# Fitting an antibody to the loops of naphthalene 1,2-dioxygenase

A site made of loops poses an awkward chemical problem. This one mixed glycines, which offer little but backbone, with nonpolar, polar and positively charged side chains, each calling for a different kind of partner. The target was naphthalene 1,2-dioxygenase from Alphaproteobacteria, possibly just one domain of it, and the binder was an antibody Fv.

Target sequence: MALPRSIHLPQIDRSIAVAEGETVLQAALAAGIAYPHGCRMGRCGACKSRLISGEVDLLKHTPFSLTEEEKADGLTLACRAIPLSDVVIGWLNGADALSDSDADLLSTPER

Starting design: VH: QITLKESGPTLVKPTQTLTLTCTFSGFSLSTGGNYISWIRQPPGKALEWLALINFSGHRANNPSLKSRLTVTKDTSKNQVVLTMTNMDPVDTATYYCARSTENLYIAYWGQGTLVTVSS VL: DIQMTQSPSSLSTSVGDRVTITCRASQGIDDYLAWYQQKPGKAPKLLIYETSSLHSGVASRFSGSGSGTDFTFTISSLQPEDVATYFCQQYYSLPFTFGQGTKLEIK

The two are predicted to dock like this:
């Protein structure tokens, strides 16, 4: 039995459901979360996020908005990322942006 | 109404550091996909993109100038600052700050400021 | 880096003539191409973005076309106020790069 996929946003300690085919940004906005965005088309990079855990299908974008090096470093674009699993993800721009301490807490092995 | 204005010294000696300030109004770097770029144009020559910065402090420099460039922001003052080290006479140019739309094309330019590098 | 090569470097023609300027990118840039007009002593002015979209307030005699690596800018009927330097710019990837410009004059 497949469980609904979830998005966990550590900088606001909140988990939300994501529908099949829905992007991280779409799910966040539908849940009333002020997720940073601009163009919503993978051009400007305002929705750039650190994918802490899980997998996404990354839709069309430009090398300006997200470089191959950035993808290799675990970055993605919330406006173009469709979760393929439960994900833990945080935005890097604007208010409440993911901090090193937020990332460190999630990277700590389970107790 | 969107405006941008460059300010700073117009004459700099070789080896000195140039600091230019872009003061803007009619938009905020605190939201959305707004970028401020610095672009220069040597007299009679092509435009050269130097650097950009956005609302989160994401920044990039033209690799042809390596570590000579630093760009910073003060969103409370609607200002972006360009610092360029080790100035040389070949760096004589008109320096522009400009605002990109969220789709990244540059729609709004400052007047520009001519910076002359000479002894 | 993506190099933008314009042709011609300069052009002298008559009022009312059709003007065509080309821009070639060294790599594919999809449609992320803008055209600017720069008059002497002035900042550049955006005319066309996304290859063919006319910026607000720009006269309809200006147009753009192309895709990928080959782009064309056209003035359908040259006016005296169109004396300027015109250049393209790609905004597909960093560093953003400009064409060297085409200086347009009236005979």

All structures and binding effects were computed rather than measured, and may be mistaken. Residues are numbered sequentially along each chain, not by an antibody scheme.

## Heavy-chain S100T

Predicted binding after S100T was essentially unchanged. The edit added a methyl group in CDR-H3, but neither design could be placed reliably on the target, leaving no contacts to interpret. Serine stayed.

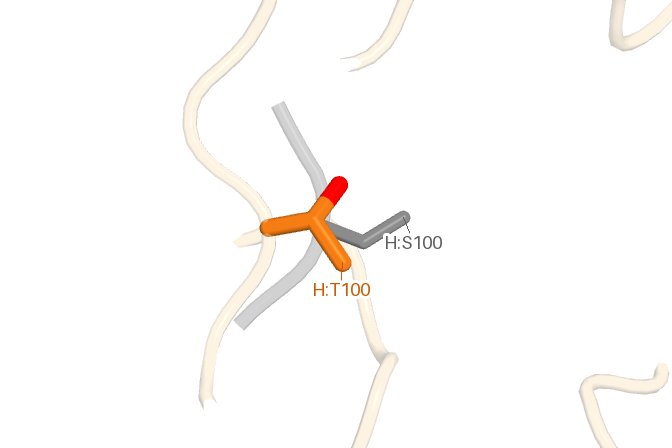
Heavy-chain S100T, with no target residue near enough to draw; close-ups show old side chains in gray, new ones in orange and target residues in blue. These views use one predicted model apiece and draw its polar contacts as dashes; the discussion ignores those that don't recur across predictions.

## Light-chain F96P

The computed verdict on F96P was reduced binding. Proline removed an aromatic ring from CDR-L3 and restricted its backbone, but both poses were uncertain, so the cause remained unclear. Phenylalanine stayed.

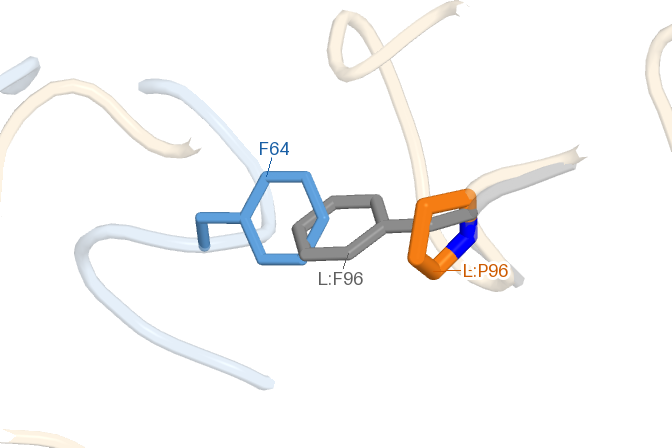
Light-chain F96P near target F64, with the old binder laid onto the new pose.

## Heavy-chain G32I + Y35R + light-chain Y32V

With heavy-chain G32I + Y35R + light-chain Y32V, predicted affinity rose, and a credible pose first appeared. In CDR-H1, I32 rested against target P36 and A46, while R35 lay against target F64 and hydrogen-bonded to the backbone of target C44. In CDR-L1, V32 grazed target R43 and T62. New packing or relief of crowding may have helped, but no edit could be credited alone. All three were carried forward.

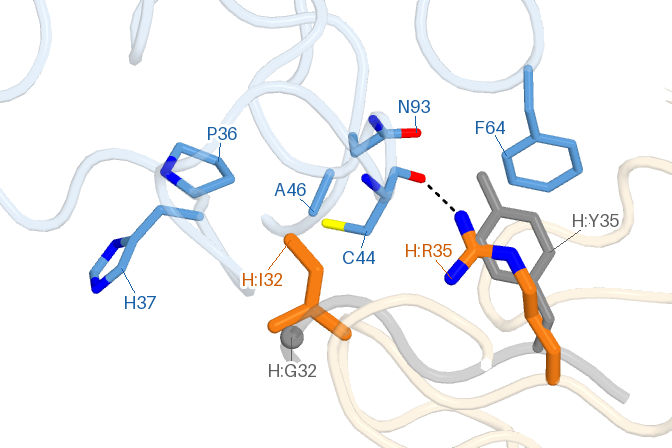
Heavy-chain G32I + Y35R with target P36, H37, C44, A46, F64 and N93.

## Heavy-chain I32Y

When I32Y was introduced into the best design so far, modelled binding was greatly weakened. Isoleucine had fitted against target P36 and A46, whereas tyrosine gave no dependable pose. That small nonpolar patch probably could not accommodate a long, polar-tipped aromatic side chain. Isoleucine stayed.

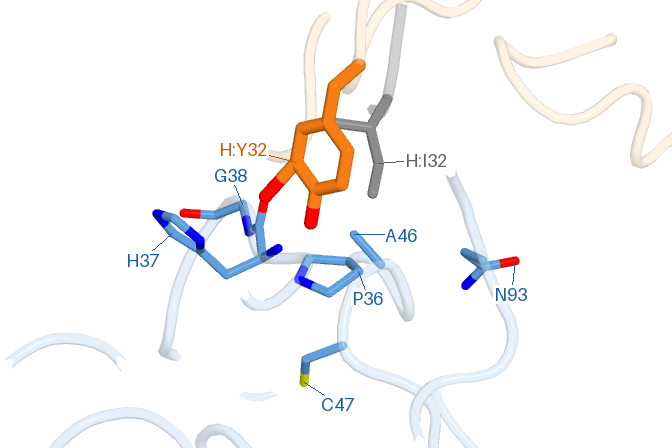
Heavy-chain I32Y with target P36, H37, G38, A46, C47 and N93.

## Heavy-chain E102G + light-chain D30Q + L94I

Heavy-chain E102G + light-chain D30Q + L94I was predicted to reduce affinity. Beforehand, CDR-H3 E102 had brushed target G38, CDR-L1 D30 had formed a salt bridge with target K60, and CDR-L3 L94 had leaned on target F64. Afterward, the pose was uncertain. Lost charge, a looser loop or altered branching could each have been responsible, and none of the edits was kept.

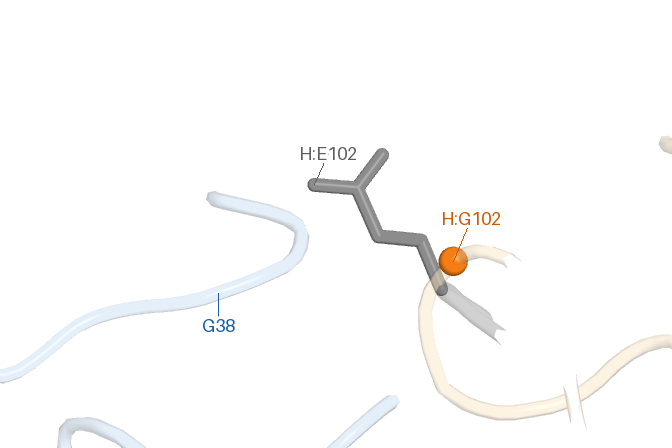
Heavy-chain E102G beside target G38.

## Heavy-chain L104P

Set against the best design so far, L104P was superior in predicted binding. In CDR-H3, leucine had contacted target C44 and F64, while proline retained only F64. The contacts therefore did not explain the gain, though proline may have steadied the loop in a useful shape. The edit was kept.

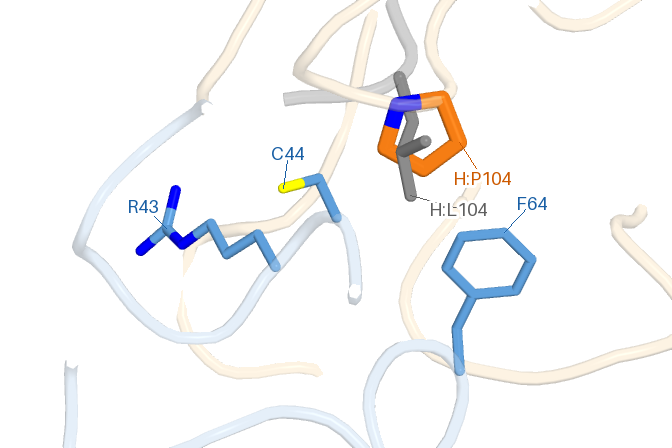
Heavy-chain L104P with target R43, C44 and F64.

## Light-chain F96Y

Binding after F96Y was predicted to drop sharply. Phenylalanine had sat against target F64, and adding just a hydroxyl left no reliable pose. Burying that polar group without a partner, or simply finding room for it, may have been costly. Phenylalanine stayed.

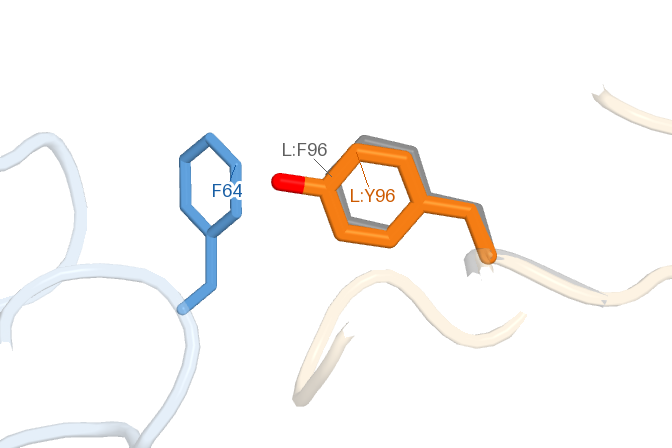
Light-chain F96Y near target F64, with the variant laid onto the earlier design's pose.

## Heavy-chain R35Y

The computed verdict on R35Y, which restored the starting residue, was roughly unchanged binding. Both side chains lay against target F64, and tyrosine made the hydrogen bond to the target C44 backbone that arginine by then lacked. Heavy-chain I32 and P104 also gained contacts with target A46 and R43, respectively. The extra contacts brought no clear advantage, so arginine stayed.

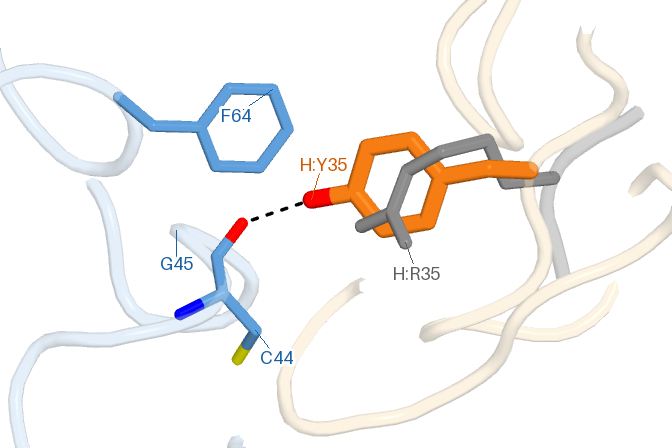
Heavy-chain R35Y with target C44, G45 and F64.

## Light-chain V32W

With V32W, expected affinity fell steeply. Valine had only skimmed target R43 and T62, and the tryptophan variant could not be placed with confidence. A slight contact need not mean spare room, and the indole probably crowded this spot. Valine stayed.

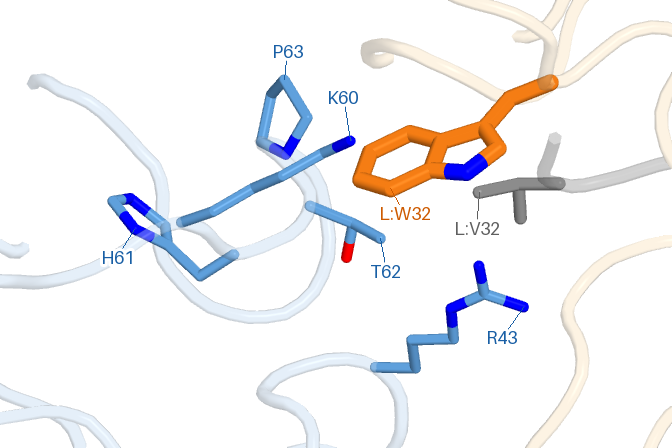
Light-chain V32W with target R43, K60, H61, T62 and P63.

## Heavy-chain P104W

Introducing P104W greatly weakened modelled binding. Proline had nestled against target F64, while tryptophan left the pose unresolved. Because leucine had also fared worse than proline, this position seemed to prefer compactness, backbone restraint or both. Proline stayed.

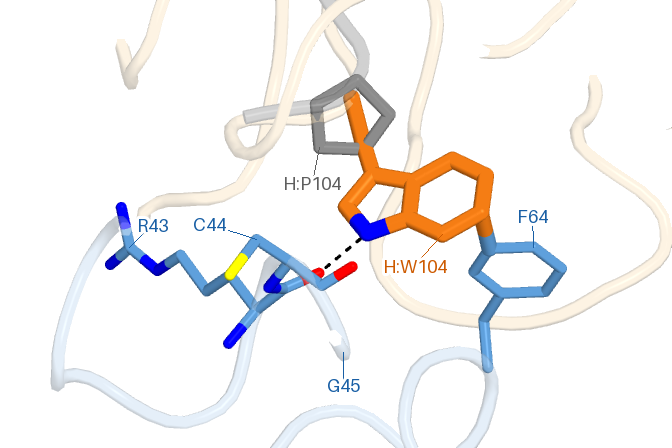
Heavy-chain P104W with target R43, C44, G45 and F64.

## Light-chain Y91F + S93D + F96Y

The prediction classed Y91F + S93D + F96Y as strongly affinity-reducing. In CDR-L3, Y91 had grazed target F64, F96 had packed against it, and S93 had met target P63. The variant had no trustworthy pose and was discarded. F96Y alone had already caused a large predicted loss, so the other edits could not be judged.

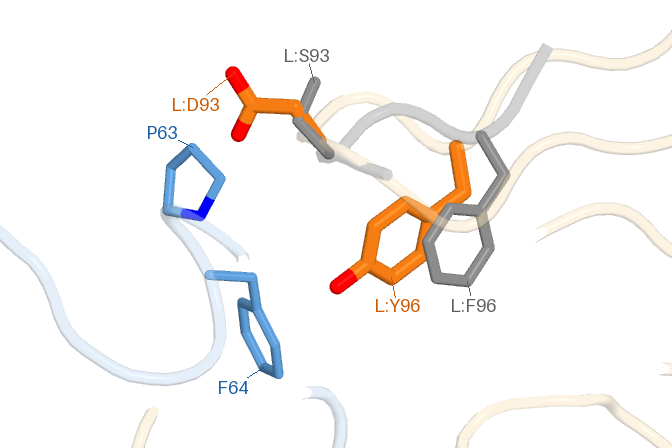
Light-chain S93D + F96Y with target P63 and F64.

## Light-chain F96I

Compared with the best design so far, F96I was far inferior in computed binding. The ring contact with target F64 gave way to an uncertain pose. Isoleucine is also nonpolar, which suggested that phenylalanine's flat shape and reach mattered too. Phenylalanine stayed.

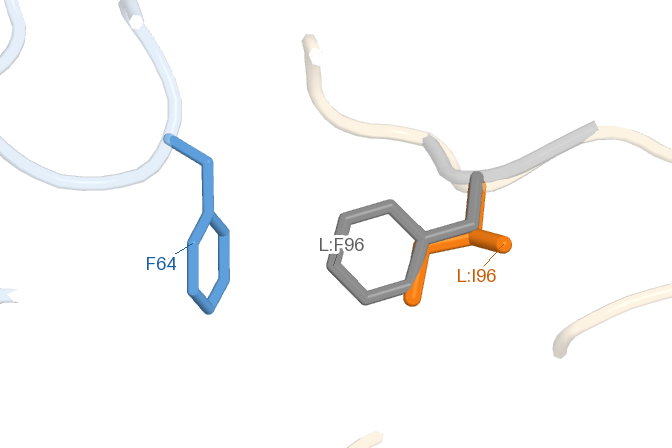
Light-chain F96I near target F64, with the variant laid onto the earlier design's pose.

## Heavy-chain I32V + light-chain D31P + Y92R

Predicted binding after heavy-chain I32V + light-chain D31P + Y92R was reduced, and the pose changed. Heavy-chain V32 lost isoleucine's contact with target P36, and CDR-L1 P31 lost aspartate's salt bridge with target R43. CDR-L3 Y92 had rested on target T62 and P63, with a backbone-to-backbone hydrogen bond to target F64. Arginine instead met target A46 and made its backbone bond to target G94. Any of these losses might have moved the antibody, and the edits were dropped.

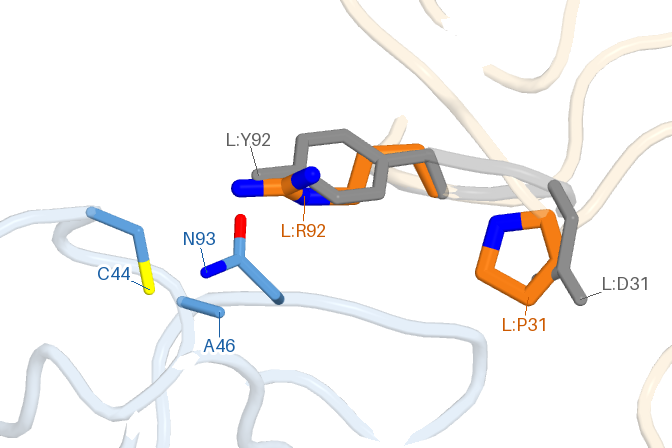
Light-chain D31P + Y92R with target C44, A46 and N93, the old binder laid onto the new pose.

## Heavy-chain E102P

The computed verdict on E102P was improved binding. Glutamate by then lay against target G38 and C39; proline kept both contacts and added target C44. A compact, uncharged ring plausibly suited this glycine and cysteine surface while stiffening CDR-H3. The edit was carried forward.

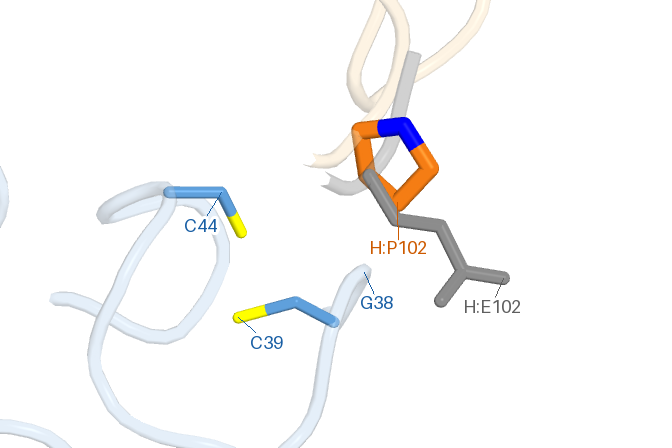
Heavy-chain E102P with target G38, C39 and C44.

## Heavy-chain R35T

With R35T, predicted affinity fell sharply. Arginine had reached target F64, but threonine made no lasting contact. Heavy-chain P102 also lost target C39, and light-chain V32 lost target T62. Since tyrosine had served about as well as arginine, reach seemed more important than charge. Arginine stayed.

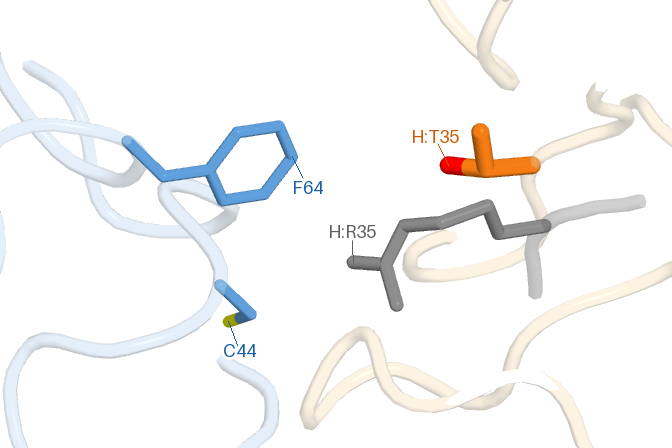
Heavy-chain R35T with target C44 and F64.

## Heavy-chain F55W

When F55W entered the best design so far, modelled binding improved. In CDR-H2, tryptophan preserved phenylalanine's contacts with target A46 and N93, extended to target G45 and hydrogen-bonded to N93. Heavy-chain I32 gained contact with target N93 too. The indole's broader face and NH donor probably suited this partly polar patch, and the edit was kept.

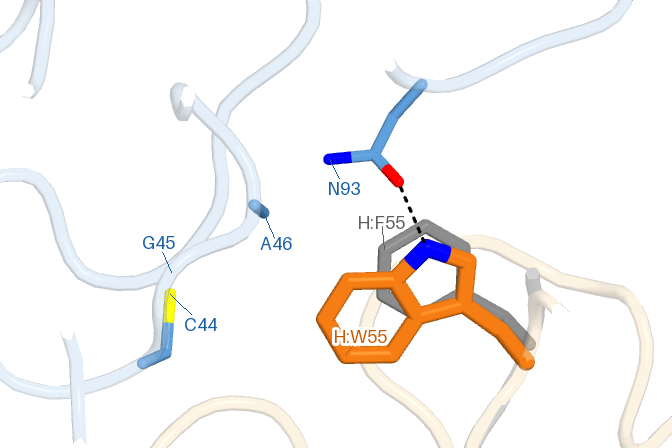
Heavy-chain F55W with target C44, G45, A46 and N93.

## Heavy-chain P102M

P102M was predicted to be strongly affinity-reducing. Methionine still met target G38 and C44 but traded target C39 for A46, while light-chain V32 lost target R43. Like glutamate, flexible methionine may have shaped the loop less well than proline, which stayed.

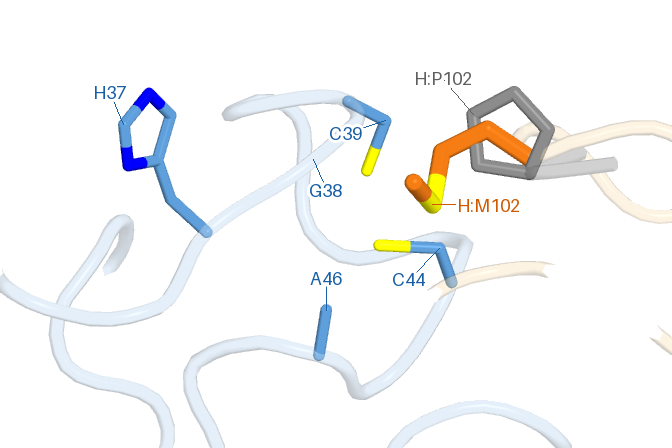
Heavy-chain P102M with target H37, G38, C39, C44 and A46, the old binder laid onto the new pose.

## What this target wants from a binder

The best design overall carried heavy-chain G32I + Y35R + F55W + E102P + L104P and light-chain Y32V. It had a confidently modelled interface and far better predicted binding than the start.

Final design: VH: QITLKESGPTLVKPTQTLTLTCTFSGFSLSTIGNRISWIRQPPGKALEWLALINWSGHRANNPSLKSRLTVTKDTSKNQVVLTMTNMDPVDTATYYCARSTPNPYIAYWGQGTLVTVSS VL: DIQMTQSPSSLSTSVGDRVTITCRASQGIDDVLAWYQQKPGKAPKLLIYETSSLHSGVASRFSGSGSGTDFTFTISSLQPEDVATYFCQQYYSLPFTFGQGTKLEIK

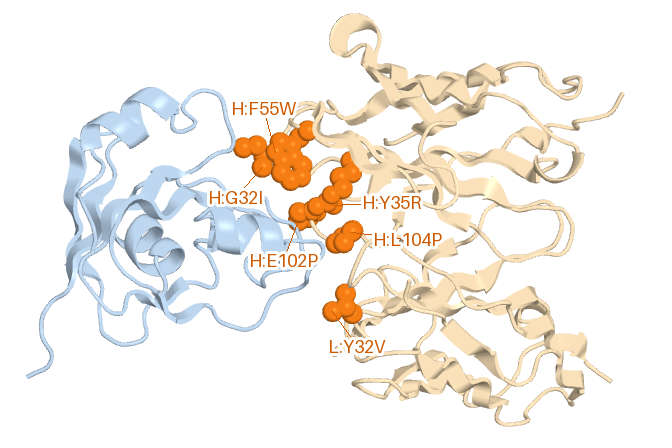
The final complex, with the target pale blue, the binder pale orange and side chains that differ from the start as orange spheres.

The predictions favored surrounding target F64 with heavy-chain R35, L52 and P104 and light-chain L94 and F96. Heavy-chain position 35 did best with a long side chain, arginine or tyrosine, and light-chain position 96 with phenylalanine. Elsewhere in the heavy chain, they favored proline at 102 against target G38, C39 and C44, with a medium aliphatic residue at 32 and tryptophan at 55 beside target A46 and N93.

The favored design also answered the target's positive charges with acids: light-chain D31 and E50 formed salt bridges with target R43, and light-chain D30 lay against target K60. Light-chain Y92 hydrogen-bonded to the backbone of target F64. None of these residues was tested alone.

The predictions argued against bulky aromatics at position 32 of either chain or at heavy-chain 104, a short side chain at heavy-chain 35, flexible replacements for the CDR-H3 prolines, and even an added hydroxyl on light-chain F96.